The target was a crossover junction endodeoxyribonuclease.

Target sequence: MTAVLGIDPGCSGALVLVTEQGGYIDHLAMPTIKVGTKSRVNGAAVAAWVRQYGITHAYLEQVGAMPGQGTASMFTFGHAAGVAEGILQGLGIPYTLVTPQAWKKSAGLIGSDKDAARSRAIQLYPELRALDAKAKGQAIADALLIARFGIGVK

Starting antibody Fv, with heavy chain (HC) and light chain (LC) each numbered sequentially: VH: QVQLVQSGAEVKKPGSSVKVSCKASGYTSTYYYISWVRQAPGQGLEYLGYIVMKRGYTNYNDKFKGRVTITADKSTSTAYMELSSLRSEDTAVYYCARSSISSDPTALDVWGQGTMVTVSS VL: DVVMTQSPLSLPVTLGQPASISCRSSQSLLSKYGHTLLYWFQQRPGQSPRRLIYKASNLDSGVPDRFSGSGSGTDFTLKISRVEAEDVGVYYCMQLVQGPPTFGQGTKLEIK

Predicted structure:
């Protein structure tokens, strides 16, 4: 059985593994490391975790400019996405960039509140207790829906 | 060499429950599923559900949802399948089978010996 | 659910002769990533199923090379080039393209 990786980049993001049919396998809250006073994505920890699995394809959320988003926030997301993309390239894992608008539209979440993705993921994965945590569950839910959009399941 | 060893045969009355165990040995990674499949006498194979050993996440065939519960004890590398509200049509051999999700992923490559569950008055 | 249909359901064969088992799915078993998620199992009398073929055509370790799998899309074939006495049993195909996994009805291979 093969695994597909979904990535919500950023220090508050997550990585999830699903089967090609959308079955849950595993998740990792985005590991971080301190660089001075700031937290950064811990690329070494991500790579070590990802390497344990036979990954067929990855779906990485594409960071882009959004109305109302500050310049510092866009840079931080870009750096985290760049670390994730660099790891995928370094490990030779095929991947596709996925816009937030594309996966949210596919899931019927355009215009929904911030917790809508977590509510949807709980409906899809009712036995996944990690989704119960509000902040970490949100990141896992986003990564799950990114992967599901990529593999083409609802 | 990986082996799945199941608990022994059971005879049950209608309305009761049965819990079958499946112990994995010879393969210590937690990067696998244990699936449960049954076979009624003279019939084909029917999938019940699976458990992800690392995380304990379960997924069930909707046909059996509400009656089947799959659990695991990672410290003993043992999975369990419990079927409640037994009926005579639940008489079958119950198999566990492994799917690996590590660097060399594969599906249902190792099977247990089977556990006969007989439901009769 | 994906329906898997096998034929024949009973297959008497003379020792040393070839055997062929057909499996047809109600939808394509080709995954988005180019894998054909079709598997073949053998169940000898009184034994557990044993996987023979994974992803339509790949022979499992320890399976004699007289077994082969072929096919794509919705039509698949398991072949035995020269049937031996130990090949008696029931053969099942299974799909993994869509949950839940589903099996064909089985083909009982017997020696004439």
């Amino acid at each position: 059985m093969t695994a597909v990786l979904g990535i919500d980049p950023g220090c508050s993001g997550a990585l999830v593994l699903v089967t090609e049919q959308g079955g849950y396998i595993d998740h990792l809250a985005m590991p971080t490391i301190k660089v001075g006073t700031k937290s950064r994505v811990n690329g070494a920890a991500v790579a070590a975790w990802v390497r344990q699995y036979g990954i067929t394809h990855a779906y990485l959320e594409q960071v882009g400019a959004m109305p109302g988003q500050g310049t510092a926030s866009m840079f931080t997301f870009g750096h985290a996405a760049g670390v994730a993309e660099g790891i995928l390239q370094g490990l030779g894992i095929p991947y596709t960039l996925v816009t937030p608008q594309a996966w949210k539209k596919s899931a019927g979440l355009i215009g929904s509140d911030k917790d809508a993705a977590r509510s949807r993921a709980i409906q899809l994965y009712p036995e996944l207790r990690a989704l119960d945590a509000k902040a970490k569950g949100q990141a896992i839910a986003d990564a799950l829906l990114i992967a599901r959009f990529g593999i083409g399941v609802k | 060499q990986v082996q799945l060893v199941q608990s022994g045969a059971e005879v049950k009355k209608p309305g009761s429950s049965v819990k079958v165990s499946c112990k994995a040995s010879g393969y210590t990674s937690t990067y696998y599923y244990i699936s449960w499949v049954r076979q009624a006498p003279g019939q084909g194979l029917e999938y019940l559900g699976y458990i992800v050993m690392k995380r304990g996440y379960t997924n069930y065939n909707d046909k059996f949802k509400g009656r089947v519960t799959i659990t695991a004890d990672k410290s003993t590398s043992t999975a369990y399948m419990e079927l409640s509200s037994l009926r005579s049509e639940d008489t079958a051999v119950y198999y566990c089978a492994r799917s690996s999700i590590s660097s060399d992923p594969t599906a249902l490559d190792v099977w247990g010996q089977g556990t006969m569950v007989t439901v009769s008055s | 659910d994906v329906v898997m249909t096998q034929s024949p359901l009973s297959l008497p064969v003379t020792l040393g002769q070839p055997a062929s088992i057909s499996c047809r799915s109600s939808q394509s078993l080709l995954s988005k990533y180019g894998h054909t998620l079709l598997y073949w199992f053998q169940q000898r009398p009184g034994q557990s199923p044993r996987r023979l073929i994974y992803k339509a055509s790949n022979l499992d370790s320890g399976v004699p090379d007289r077994f082969s799998g072929s096919g794509s899309g919705t039509d698949f074939t398991l072949k035995i080039s020269r049937v031996e006495a130990e090949d008696v049993g029931v053969y099942y195909c299974m799909q993994l393209v869509q949950g839940p996994p589903t099996f064909g009805q089985g083909t009982k291979l017997e020696i004439k």

Every structure and every effect on binding described here came from computation, not from experiment.

With HC Y50F and HC I101W applied, predicted binding to the target was greatly reduced from that of the starting design. HC Y50 had only grazed target G23 and Y24, while HC I101, in CDR-H3, had rested against target I25 and Y53. The mutant could not be placed reliably on the target. Tryptophan may have been too bulky for the isoleucine's site, but the two substitutions were not tested separately.

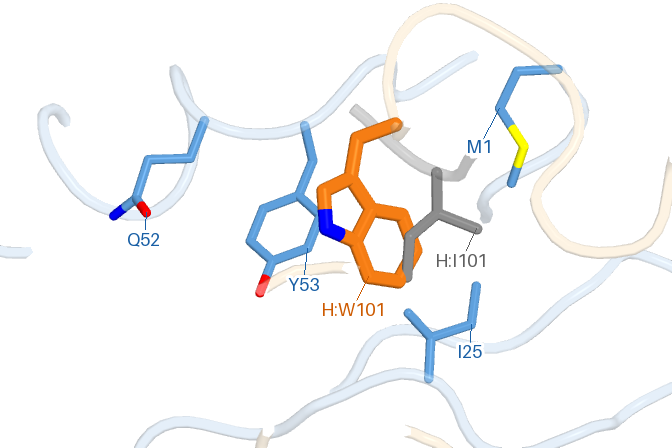
HC I101W is shown with target M1, I25, Q52 and Y53, with the old side chain gray, the new one orange and target residues blue. Here and below, any dashes link polar atoms that lie close in one sampled model; some don't hold up in repeat predictions, and the text doesn't count them.

The HC R55Y mutant was expected to bind far less avidly than the starting design. This CDR-H2 arginine had lain against target Y24 and D26, forming a salt bridge with D26 and a hydrogen bond to the backbone of target H27. No dependable model of the complex emerged with tyrosine, which presumably could not replace a positive charge facing an aspartate.

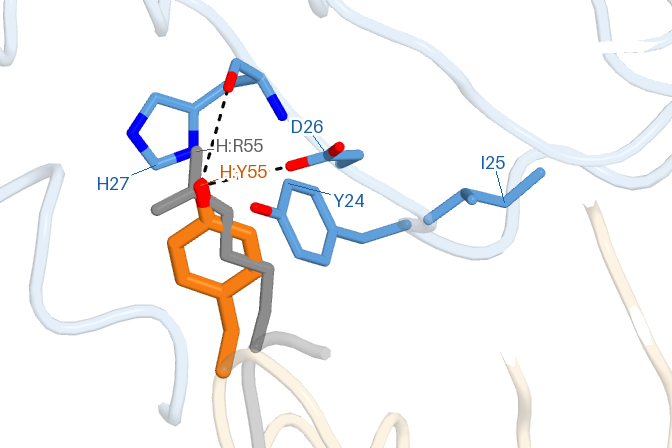
HC R55Y is shown beside target Y24, I25, D26 and H27.

The mutant combining HC Y31F and HC T106G was predicted to show stronger binding than the start, and it became the best design so far. In CDR-H1, phenylalanine kept the tyrosine's packing against target Q52 and Y53 but gave up its hydrogen bond to Q52. HC T106 had made a backbone hydrogen bond with target M1, whereas glycine held no steady contact in this model. Elsewhere, LC H35 gained a hydrogen bond to target E20, and HC Y33 and HC P105 lost some packing. These contacts did not readily explain the gain, and neither substitution could be credited alone.

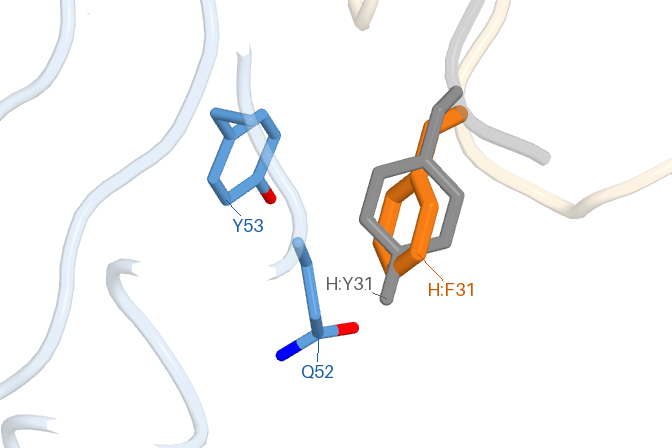
HC Y31F is shown with target Q52 and Y53.

With LC S31K applied, computed binding fell far below that of the best design so far. The small CDR-L1 serine had formed a hydrogen bond with target E20. Lysine might seem a natural partner for glutamate, yet the mutant had no trustworthy bound arrangement, suggesting that fit mattered more here than opposite charge.

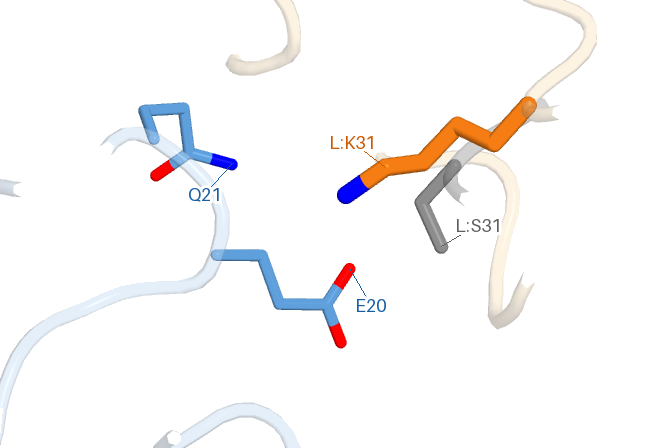
LC S31K is shown laid onto the earlier design's pose, near target E20 and Q21.

The HC R55L mutant was predicted to bind much less avidly than the best design so far. Leucine could offer hydrophobic surface to target Y24, but neither arginine's salt bridge to target D26 nor its hydrogen bond to target H27. The binding mode became uncertain, again pointing to a need for those polar interactions.

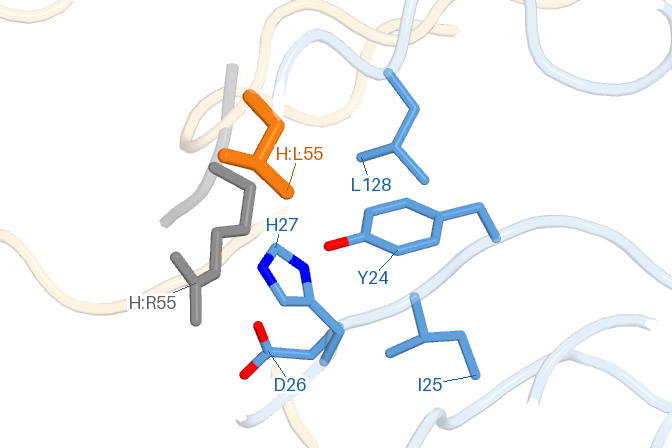
HC R55L is shown among target Y24, I25, D26, H27 and L128.

The HC F31L mutant showed stronger predicted binding than the best design so far and took its place. Leucine packed against target Q52 and Y53, at the end of a helix, as phenylalanine had. Around it, HC S103 gained a backbone hydrogen bond with target Q52, HC T58 bonded to target E127, and HC Y33 regained contact with target M1. LC K32 lost its packing against target I151, and LC H35 its bond to target E20. The smaller side chain may have let the heavy-chain loops settle more favorably.

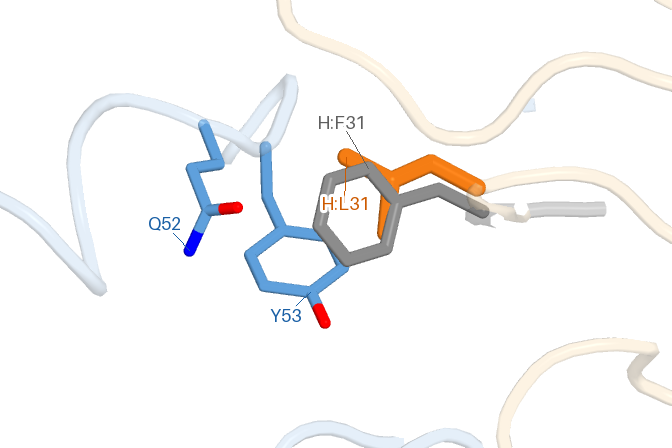
HC F31L is shown next to target Q52 and Y53.

With HC N59Y applied, modelled binding was sharply reduced relative to the best design so far. Neither residue made steady contact with the target from this CDR-H2 position. Nevertheless, HC V52 lost its packing against target I25, HC P105 its packing against target M1, and HC S103 its bond to target Q52. The harm was probably indirect, perhaps from the large ring displacing neighboring loops.

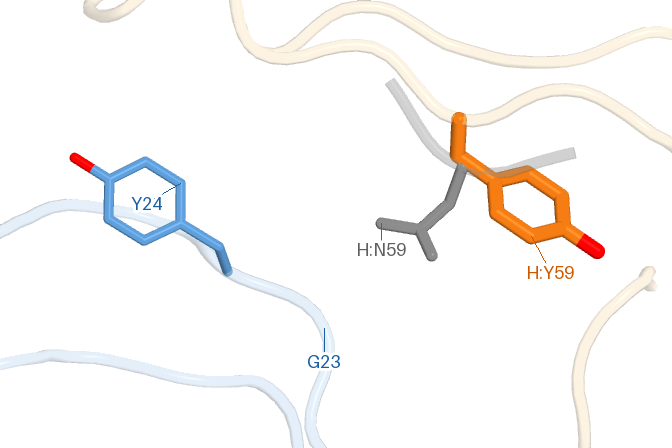
HC N59Y is shown with target G23 and Y24.

The mutant carrying HC S102Y and HC G106N was expected to bind less avidly than the best design so far. In that design, HC S102 and HC G106 made backbone-to-backbone hydrogen bonds with target G54 and M1, respectively. Both bonds disappeared, as tyrosine leaned on target Q52 and asparagine only brushed M1. HC S103 also lost its bond to Q52, although LC H35 gained contacts with target E20 and T56. One or both larger side chains may have pulled the CDR-H3 backbone out of position.

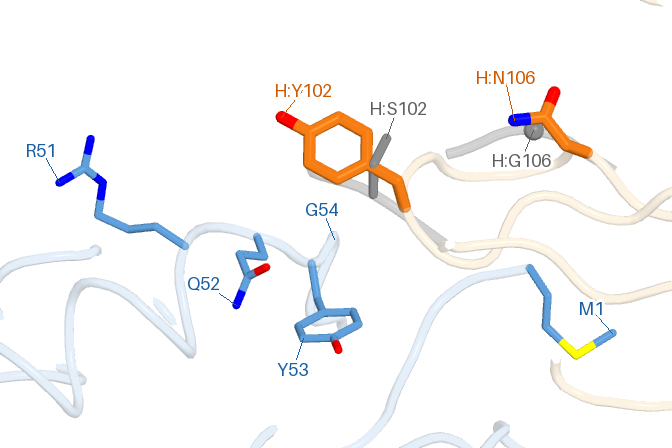
HC S102Y and HC G106N are shown with target M1, R51, Q52, Y53 and G54.

The LC Y33W mutant showed predicted binding on par with the best design so far and was not carried forward. Like tyrosine, tryptophan lay against target V4, E20, T56 and H57 and formed a hydrogen bond with target Y59, though it traded packing against Y59 for target I151. Some other contacts lapsed, including the bond from LC S31 to E20. The site apparently accepted either aromatic ring bearing a hydrogen-bonding group.

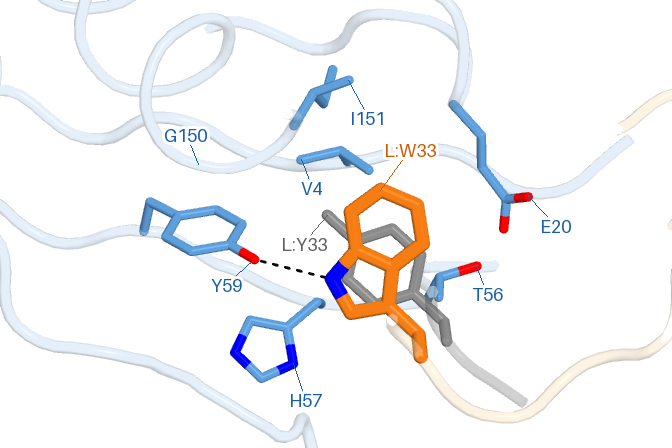
LC Y33W is shown among target V4, E20, T56, H57, Y59, G150 and I151.

With LC S31N applied, predicted binding was roughly maintained, and the best design so far kept its serine. Asparagine preserved the hydrogen bond to target E20. LC K32 regained contact with target I151, while LC V97 lost a backbone hydrogen bond to target Q21. Set beside the lysine result, this suggested a preference for compact polar side chains.

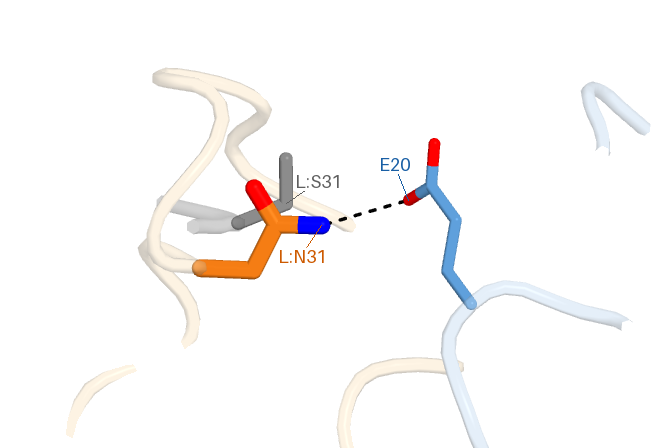
LC S31N is shown beside target E20.

The HC Y33F mutant was predicted to bind more avidly than the best design so far, and the substitution was carried forward. By this stage the CDR-H1 tyrosine packed only against target M1. Phenylalanine also reached target T19 and I25, as tyrosine had in the starting design, and LC K32 again met target I151. Removing the hydroxyl plausibly suited this largely nonpolar patch, since burying a polar group without a partner is costly.

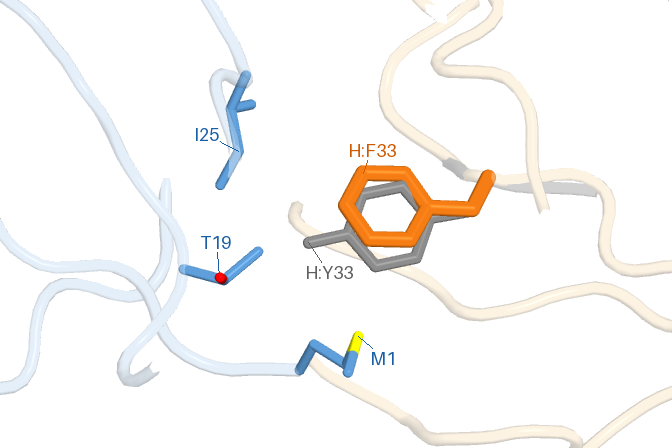
HC Y33F is shown with target M1, T19 and I25.

The mutant pairing HC P105L with LC S31L showed far weaker computed binding than the best design so far. The proline had rested on target M1 and T2, while its replacement found no steady contact. LC L31 touched target E20 but could not supply serine's hydrogen bond. The antibody shifted on the target, losing the hydrogen bonds from HC T58, S103 and G106. The loss of proline's rigidity, a nonpolar group beside glutamate, or both could have been responsible.

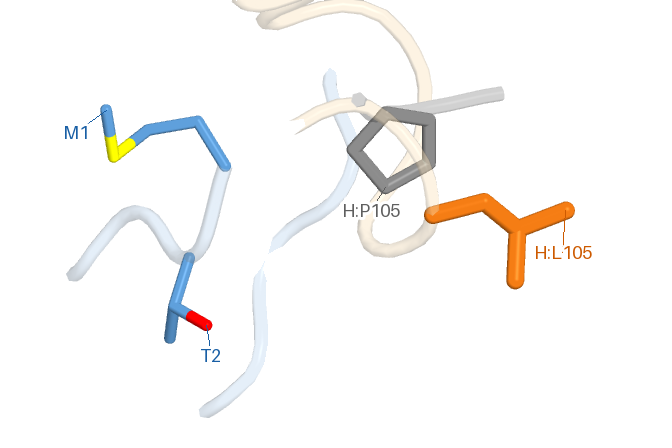
HC P105L is shown near target M1 and T2.

With HC T58H and LC Q98S applied, expected binding stayed about level with the best design so far, and neither substitution was kept. Histidine preserved threonine's hydrogen bond to target E127. LC Q98 had only skimmed target Q21, so little seemed to be lost when the shorter serine made no lasting contact.

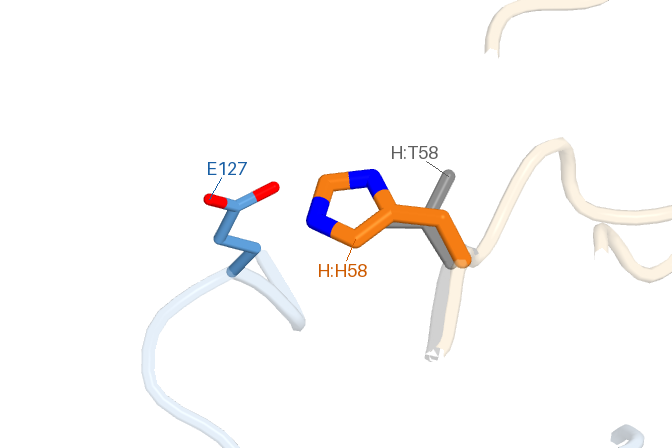
HC T58H is shown beside target E127.

The HC R55S mutant was predicted to bind far less avidly than the best design so far. Serine scarcely reached target Y24 and lost arginine's interactions with target D26 and H27. CDR-H3 also lost contacts through HC S102, S103 and P105. Aromatic, aliphatic and small polar replacements had all fared badly, implying that arginine's reach and charge helped anchor the wider interface.

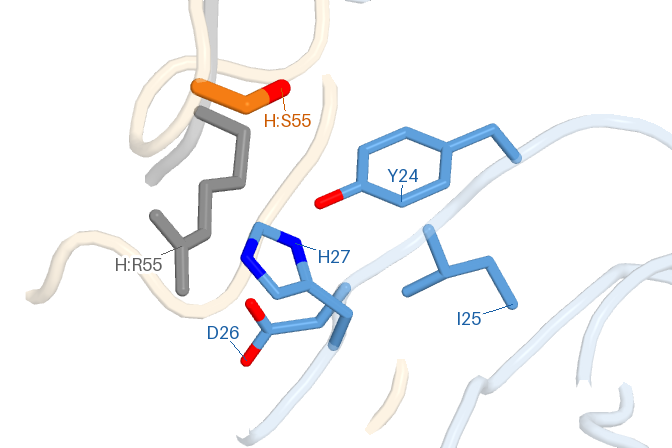
HC R55S is shown with target Y24, I25, D26 and H27.

The best design overall carried HC Y31L (by way of phenylalanine), HC Y33F and HC T106G. Its interface was modelled with confidence, and its predicted binding was far stronger than that of the start.

Final sequence: VH: QVQLVQSGAEVKKPGSSVKVSCKASGYTSTLYFISWVRQAPGQGLEYLGYIVMKRGYTNYNDKFKGRVTITADKSTSTAYMELSSLRSEDTAVYYCARSSISSDPGALDVWGQGTMVTVSS VL: DVVMTQSPLSLPVTLGQPASISCRSSQSLLSKYGHTLLYWFQQRPGQSPRRLIYKASNLDSGVPDRFSGSGSGTDFTLKISRVEAEDVGVYYCMQLVQGPPTFGQGTKLEIK

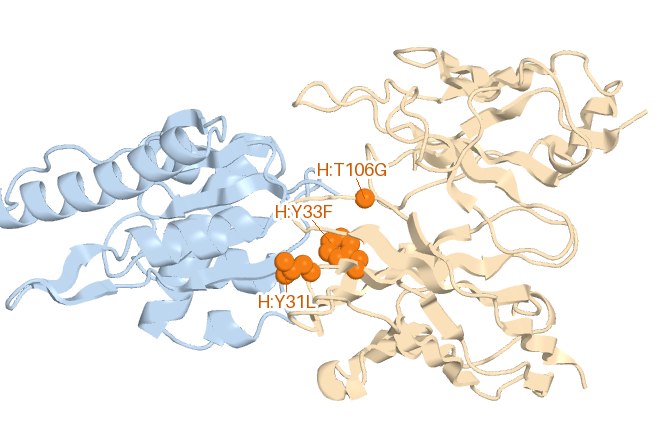
The whole final complex is shown with the target pale blue, the binder pale orange and the side chains that differ from the start as orange spheres.

Taken together, the predictions favored positive charge facing target D26, supplied by HC R55 alongside HC K54, which was never varied. They favored hydrophobic side chains without hydroxyls in CDR-H1: leucine at HC 31 against target Q52 and Y53, and phenylalanine at HC 33 against target M1, T19 and I25. CDR-H3 engaged target M1, Q52 and G54 largely through its backbone, and did best with isoleucine at HC 101, serine at HC 102, proline at HC 105 and glycine at HC 106, although these were changed only in double mutants.

There was more latitude where a hydrogen bond survived: serine or asparagine at LC 31 for target E20, tyrosine or tryptophan at LC 33 for target Y59, and threonine or histidine at HC 58 for target E127. The predictions argued against replacing HC R55, placing lysine at LC 31 and, more tentatively, adding bulk to CDR-H3. They also disfavored tyrosine at HC 59, even though that position made no steady contact with the target.